The target was the transcription regulator PadR N-terminal domain-containing protein from Pseudomonadota.

Target sequence: MQRRFAFGGRRGPDGVHHGHDGPGHDGPGHGGRGHGHGRFRGGRLRRLLEHGDLRLLVLHLIAEKPRHGYEIIKAIEDLAGGAYAPSPGVVYPTLAMLEDLGQVTGTTEGSRKSFTLTAEGTEALTANRKAVDTILERIGQEQAHEPALPVIRAMENLKTALRLKRGSGAISPAVAREIAALIDQAARSIEEL

Starting minibinder sequence: PLSLAEFLQKYSSLMGPADKLIVLAEAIAPYEEISYEDMKKVLEKIKDQLTPEQKEMLEKILESLKNGDYEEAIEQIKELIQNFEEEDEANQ

Modelled complex:
């Protein structure tokens, strides 16, 4: 529940509303107008990784151990310190490409697919070791450059949780007071940092 | 841009039924709206892979989604995923 993504990439994971002015009459408020905005708010890591580096990063993670597609998303999020998580709309096309290249193979494990490295994938990693190390270094540099990204992500998670709570029906006065108390406590704790 | 149903169909060979449910749950959690019809298409596609008990659980998910009870739907999806995991372990 904590991660956000948009299928197909751009549809505007911002179901975050385009709270910007006038989404254009029929502008679907999604993707097309979210250009720049969504990517800019999603952070520089998204632009950096999704420009072609993601394939090698995914291959590297699968080389560490077999992983399901969602575990790959989690692993990238963890590498980025929570500042970035790719969507399934980015990860699954990447996996399809790696499988088409013969560099990974999928195996059905009950209700899920797990991906493992092939001999070709091992060769690709060996041939691209410096590029992989550079990608990992860039991830670390971008975290240091935008230290507020974890805060931004946490705020988005909070907004999502509140929206889901309201969508389940009317919030009782007791629940509303508990939510308010949690938020007030967080604000007081932040002031003491 | 693909709808959720089109996306899951296009990349279906890379996903088992639990993977598809996880993608659906993550798509519901964002602020952005997803139509009930798209969600229904996704759930109907995995129905043939379900036991009778799991089909009953899926019908509850569909009812919650139809009513806009997304928090409940997400919890029910988690229960179905857990049921898959328990059955996967039992078949070991």
């Amino acid at each position: 529940m904590q991660r956000r993504f948009a299928f197909g990439g751009r549809r505007g994971p911002d179901g975050v509303h385009h709270g910007h002015d006038g989404p254009g009459h029929d502008g679907p408020g999604h993707g097309g107008r979210g250009h720049g905005h969504g990517r800019f708010r999603g952070g520089r890591l998204r632009r950096l990784l999704e420009h072609g580096d993601l394939r090698l990063l995914v291959l590297h993670l699968i080389a560490e151990k077999p992983r399901h597609g969602y575990e790959i998303i989690k692993a990238i999020e963890d590498l980025a310190g929570g500042a970035y998580a790719p969507s399934p709309g980015v990860v699954y096309p990447t996996l399809a490409m790696l499988e088409d290249l013969g560099q990974v193979t999928g195996t059905t494990e009950g209700s899920r697919k797990s991906f493992t490295l092939t001999a070709e994938g091992t060769e690709a990693l060996t041939a691209n070791r410096k590029a992989v190390d550079t990608i990992l270094e860039r991830i670390g540099q971008e975290q240091a450059h935008e230290p507020a990204l974890p805060v931004i992500r946490a705020m988005e998670n909070l907004k999502t949780a509140l929206r889901l709570k309201r969508g389940s029906g009317a919030i009782s006065p007791a629940v509303a007071r508990e939510i308010a108390a949690l938020i007030d406590q967080a604000a007081r704790s932040i002031e003491e940092l | 841009p693909l709808s959720l149903a089109e996306f899951l169909q296009k990349y279906s060979s890379l996903m088992g039924p639990a993977d598809k449910l996880i993608v659906l749950a993550e798509a519901i959690a964002p602020y952005e709206e997803i139509s009930y019809e798209d969600m229904k298409k996704v759930l109907e596609k995995i129905k043939d892979q379900l036991t009778p008990e799991q089909k009953e659980m899926l019908e509850k998910i569909l009812e919650s989604l139809k009513n806009g009870d997304y928090e409940e739907a997400i919890e029910q999806i988690k229960e179905l995923i857990q049921n898959f995991e328990e059955e996967d372990e039992a078949n070991q």

All structures here were predicted, and every verdict on binding was computed from their interfaces rather than measured.

The first variant changed binder Pro17 to Thr and Tyr31 to Leu, both in helix 2, and was predicted to be neutral. Proline had rested against target Ser111, whereas threonine made a backbone hydrogen bond with it. Tyr31 had lain against target Arg163, but leucine found no lasting partner. A gain may have offset a loss, or neither may have mattered much. The starting sequence remained the working design.

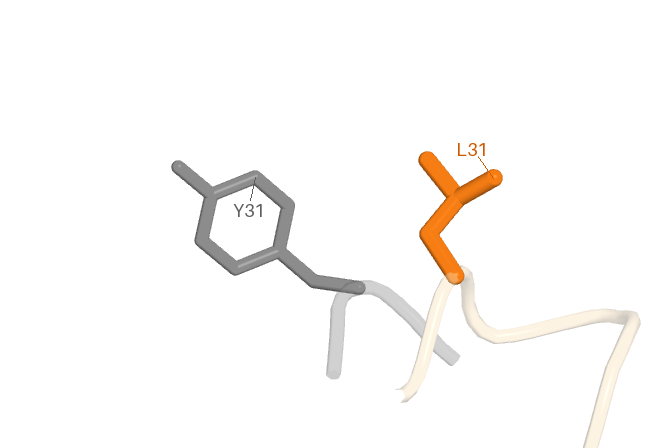
Binder Tyr31 to Leu, with the old binder laid onto the new pose, the old side chain gray and the new one orange; target residues, blue in close-ups, were too distant to draw here. In every panel, a dashed line is a polar contact in that particular model; the text counts only contacts that most of the models share.

Binder Glu26 to Asp in helix 2, together with Glu85 to Asp in helix 5, left the ranking about the same. Position 26 gave up its hydrogen bond and packing with target Tyr70, instead meeting target Pro88 and forming a salt bridge with Arg10. Asp85 kept the salt bridge to target Arg112, although binder Asp19 lost its own as the pose moved. The shorter acids seemed to trade interactions without net benefit, and neither was kept.

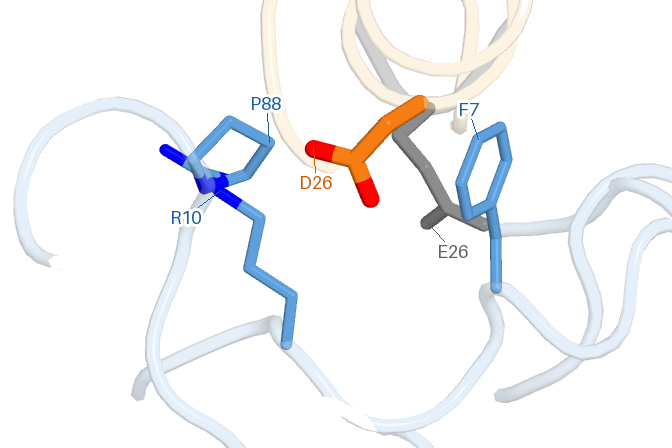
Binder Glu26 to Asp near target Phe7, Arg10 and Pro88, with the old binder laid onto the new pose.

Next came binder Tyr31 to Phe and Glu71 to Phe, which the calculation neither favored nor disfavored. Without its hydroxyl, the ring at position 31 no longer held steadily against target Arg163. Position 71, in helix 5, went from grazing target Leu164 to grazing Gly167 in a shifted pose, so its new aromatic ring apparently had little to pack against.

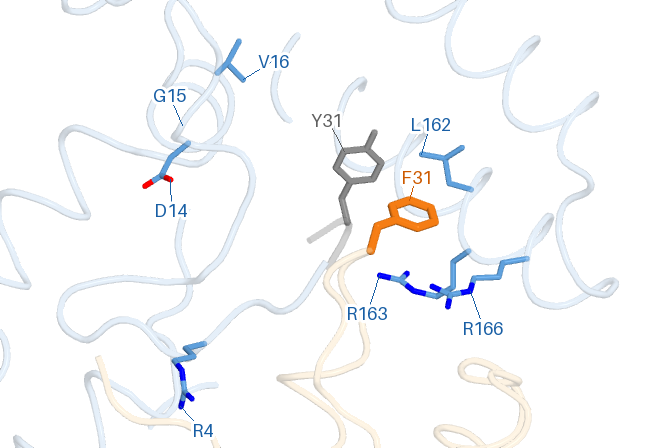
Binder Tyr31 to Phe, with target residues including Leu162, Arg163 and Arg166.

Changing binder Ser13 to Gln in helix 1 and Gly68 to Gln in a loop was predicted to be neutral. Although the binder moved, position 13 kept its hydrogen bond to target Lys113. That bond used the binder's backbone, which probably explained the tolerance for a longer side chain. Position 68 only brushed target Gly167 before and after.

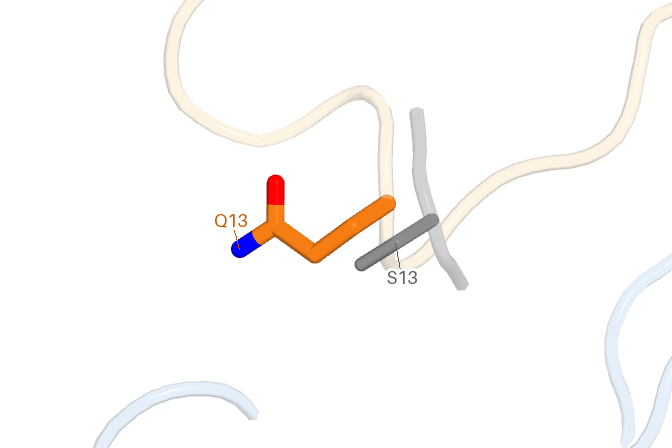
Binder Ser13 to Gln, with no target residue near enough to draw.

Binder Tyr31 to Val, on its own, ranked lower than the working design. The contact with target Arg163 disappeared and the pose changed. Yet leucine and phenylalanine had lost the same contact in variants that held their rank, so that loss was an incomplete explanation. Valine branches close to the backbone and generally suits helices less well, which may have mattered at this end of helix 2.

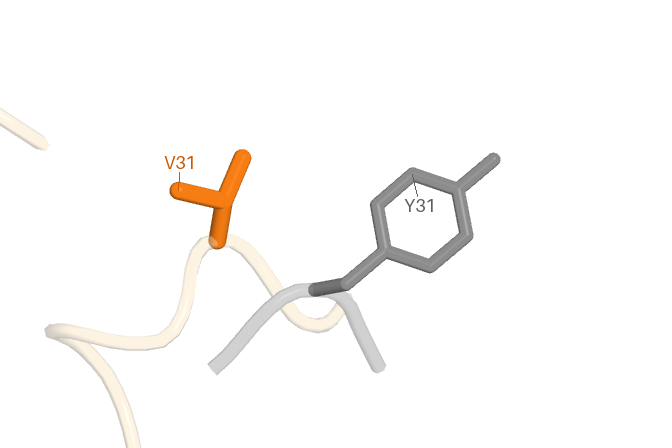
Binder Tyr31 to Val, with the old binder laid onto the new pose and no target residue within drawing range.

The mutation of binder Leu14 to Glu, in helix 1, was disfavored by the calculation. Leucine had nestled among target Tyr92, Leu95, Ala96 and Phe115, a largely hydrophobic patch. Glutamate still reached Tyr92 and Ala96, but lost the others and brought its negative charge close to target Glu99. Poorer packing and charge repulsion were both plausible costs. In the altered pose, binder Phe7 gained a contact with target Pro93, evidently too little to compensate.

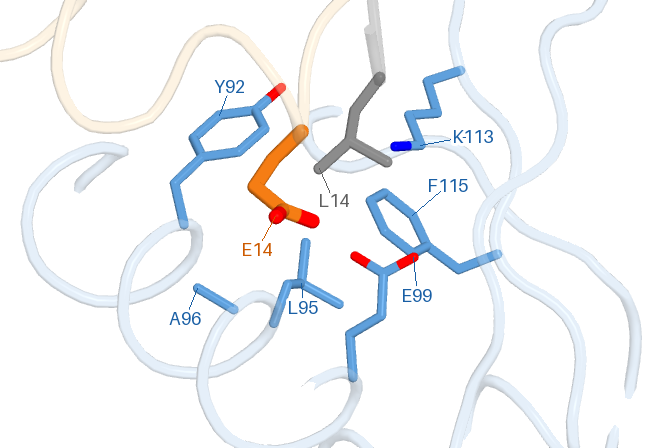
Binder Leu14 to Glu among target Tyr92, Leu95, Ala96, Glu99, Lys113 and Phe115.

A variant combining binder Gly16 to Asp with Asp19 to Glu was predicted to be strongly deleterious. Gly16, in the loop before helix 2, had skimmed target Ser111, Arg112 and Lys113. Asp19, within that helix, had formed a salt bridge with Arg112 and a hydrogen bond to the backbone of Lys113. The variant could not be placed reliably, so its contacts were unknown. Adding a side chain in the loop or lengthening the acid might have spoiled a close fit, but the two effects could not be separated.

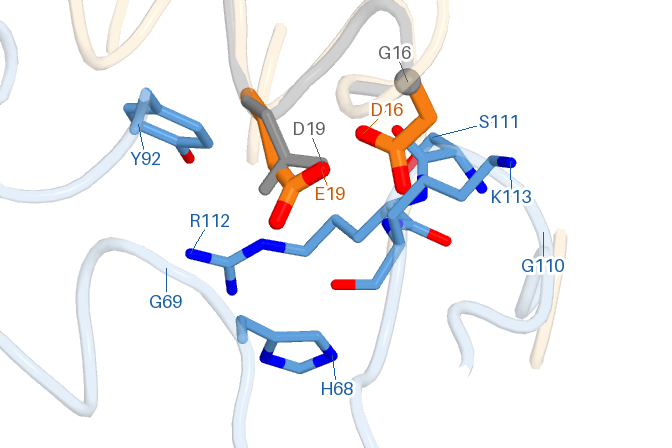
Binder Gly16 to Asp and Asp19 to Glu, laid onto the earlier design's pose, with target residues including Ser111, Arg112 and Lys113.

With binder Leu2 to Glu and Leu4 to Ile, the ranking was essentially unchanged. Leu2, in the N-terminal loop, had lightly touched target Phe7, and Leu4, in helix 1, had packed against it. Neither replacement held a steady contact. As the binder shifted, however, its Glu26 came against that same target ring, perhaps making up the difference. The pair was not carried forward.

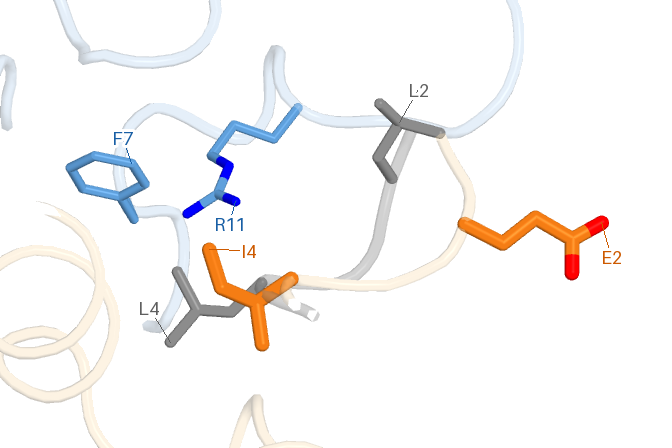
Binder Leu2 to Glu and Leu4 to Ile, with target Phe7 and Arg11.

Binder Tyr11 to Ser, paired with Ile34 to Gln, ranked lower. From helix 1, Tyr11 had covered target Tyr92, Pro93 and Ala96, whereas the small serine scarcely reached Tyr92. Loop residue Ile34 had leaned on target Phe7, and glutamine made no stable contact. The pose also moved, separating binder Leu14 from target Leu95 and breaking the salt bridge from binder Glu85 to target Arg112. Lost hydrophobic packing was a likely cause, though neither mutation could be blamed individually.

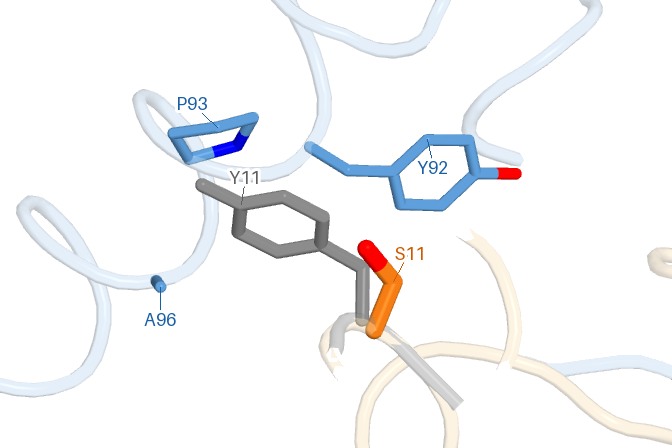
Binder Tyr11 to Ser beside target Tyr92, Pro93 and Ala96.

Another variant took binder Tyr11 to Ile and Tyr31 to Trp, and the calculation disfavored it. The first tyrosine had packed on the target helix around Tyr92, and the second on target Arg163. No trustworthy pose emerged to show what replaced those contacts. Both variants that removed Tyr11 had fallen in rank, suggesting that its broad ring was useful, although each carried a second mutation.

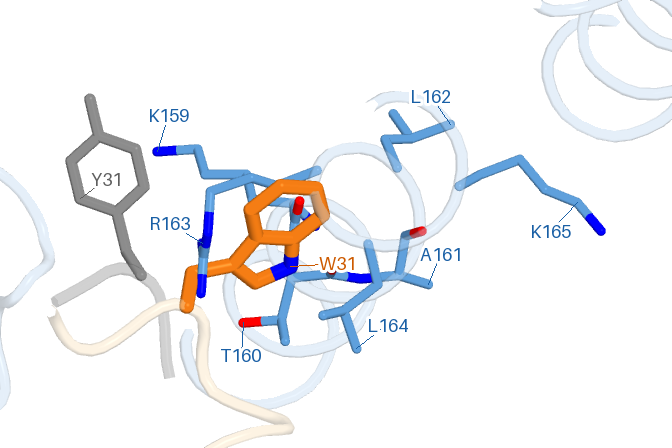
Binder Tyr31 to Trp, laid onto the earlier design's pose, beside target Lys159 through Lys165.

Binder Ala18 to Tyr and Val23 to Trp, both in helix 2, together ranked far lower. Ala18 had sat against target Ser111 and Arg112, close enough for a hydrogen bond between its backbone and that of Ser111. Val23 had touched target Pro88. The prediction gave no dependable arrangement for the new complex. A reasonable inference was that one or both large rings crowded a place where a small side chain had fitted.

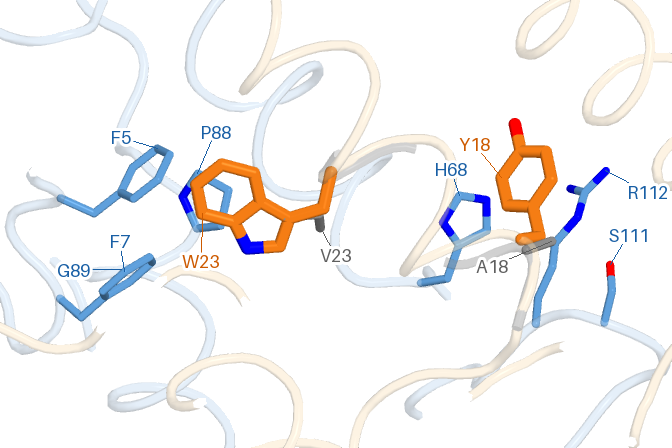
Binder Ala18 to Tyr and Val23 to Trp, with target residues including Pro88, Gly89, Ser111 and Arg112.

The combination of binder Val23 to Ile and Phe84 to Met was predicted to be beneficial, and became the working design. Isoleucine, one carbon larger than valine, kept the contact with target Pro88 and also reached Tyr92. Met84, in helix 5, lay against target Ser111 as phenylalanine had. The adjusted pose also brought binder Tyr70 against target Gly167. Modestly fuller packing at position 23 was a plausible explanation, but neither mutation was tested alone.

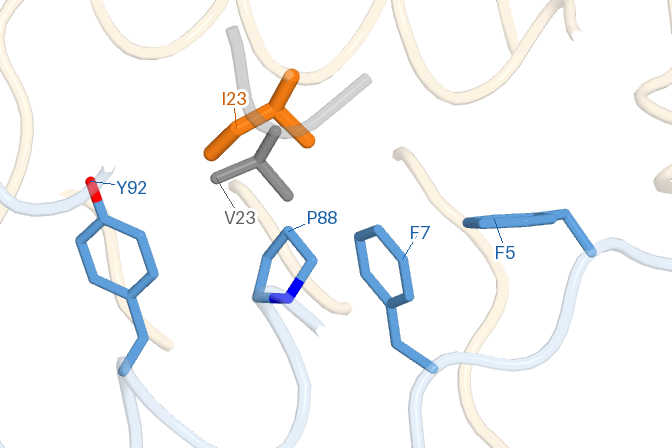
Binder Val23 to Ile, with target Phe5, Phe7, Pro88 and Tyr92.

On that background, binder Leu2 to Glu ranked higher and was retained. Leucine had made glancing contacts with target Phe5, Ala6 and Phe7, while glutamate only grazed Phe5 in a shifted pose. These contacts did not explain the gain. The same mutation had earlier been part of a neutral pair with Leu4 to Ile, so its effect may have depended on the surrounding sequence.

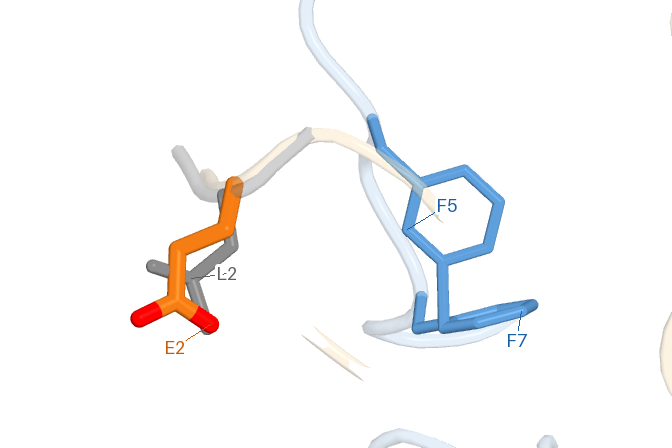
Binder Leu2 to Glu near target Phe5 and Phe7.

Mutating binder Pro1 to Glu and Leu14 to Gly was predicted to be deleterious. The N-terminal residue went from having no steady partner to brushing target Gly9. Glycine at position 14 gave up leucine's packing in the hydrophobic patch, leaving only faint contacts with target Tyr92, Lys113 and Phe115. The binder moved, and its Phe7 and Ile23 both lost contact with target Phe7. Given the earlier result for Leu14 to Glu alone, removing the leucine seemed the likelier cause.

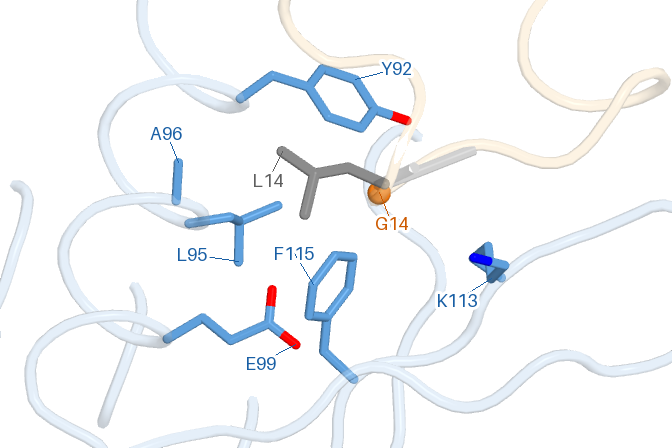
Binder Leu14 to Gly, with target residues including Tyr92, Leu95, Ala96 and Phe115.

Binder Pro30 to Glu with Glu32 to Gly was favored by the calculation, and both joined the working design. Near the end of helix 2, proline had only skimmed target Arg163, whereas Glu30 formed a backbone hydrogen bond to it. In the following loop, Glu32 had no steady partner in the preceding working design, and glycine lightly touched Arg163. Meanwhile, binder Leu4, Phe7 and Ile23 lost their packing against target Phe7. Removing a rigid proline and adding a flexible glycine may have let the backbone settle better, though their contributions were not separated.

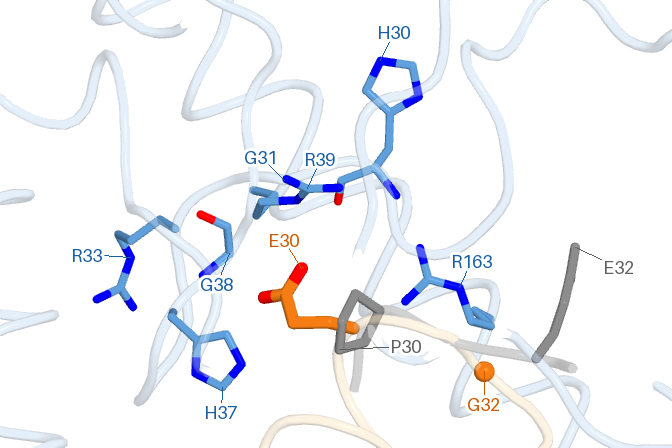
Binder Pro30 to Glu and Glu32 to Gly, with target residues including Arg33, Arg39 and Arg163.

That variant was the best overall and ranked far higher than the start, with a confidently predicted interface. It carried Leu2 to Glu, Val23 to Ile, Pro30 to Glu, Glu32 to Gly and Phe84 to Met.

Final minibinder sequence: PESLAEFLQKYSSLMGPADKLIILAEAIAEYGEISYEDMKKVLEKIKDQLTPEQKEMLEKILESLKNGDYEEAIEQIKELIQNMEEEDEANQ

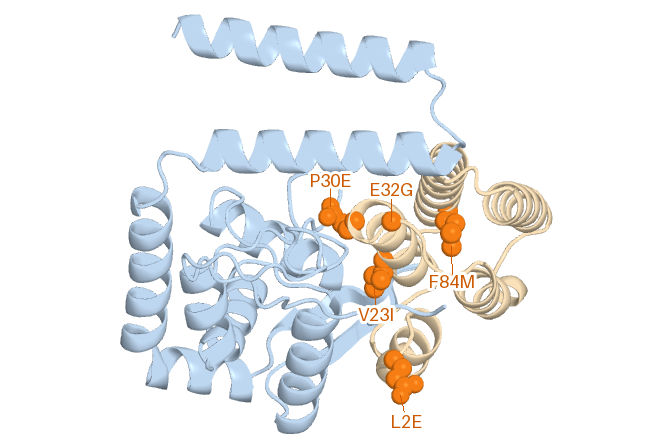
The whole final complex, with the target pale blue, the binder pale orange and the side chains that differ from the start shown as orange spheres.

So what did this target want from a binder? The predictions favored a hydrophobic face against the target helix spanning Pro88 to Ala96, with aromatic rings at binder positions 7 and 11, leucine at 14 and a medium-sized aliphatic side chain at 23. Beside that face, the favored design met target Ser111 and Arg112 with a small Ala18, packing from Met84, salt bridges from Asp19 and Glu85, and hydrogen bonds from Asp88. Its backbone at positions 29 and 30 engaged target Arg163, while its Tyr31 ended up packed against target Phe5 and hydrogen-bonded to that residue's backbone. Some of these preferences, including binder Phe7 and Asp88, rested on modelled contacts alone.

The clearest things to avoid in the binder, according to the predictions, were an acid at position 14 and valine at 31. Paired mutations also argued against stripping the side chain from 14, replacing Tyr11, placing bulky rings at 18 and 23 together, and combining an acid at 16 with a longer one at 19.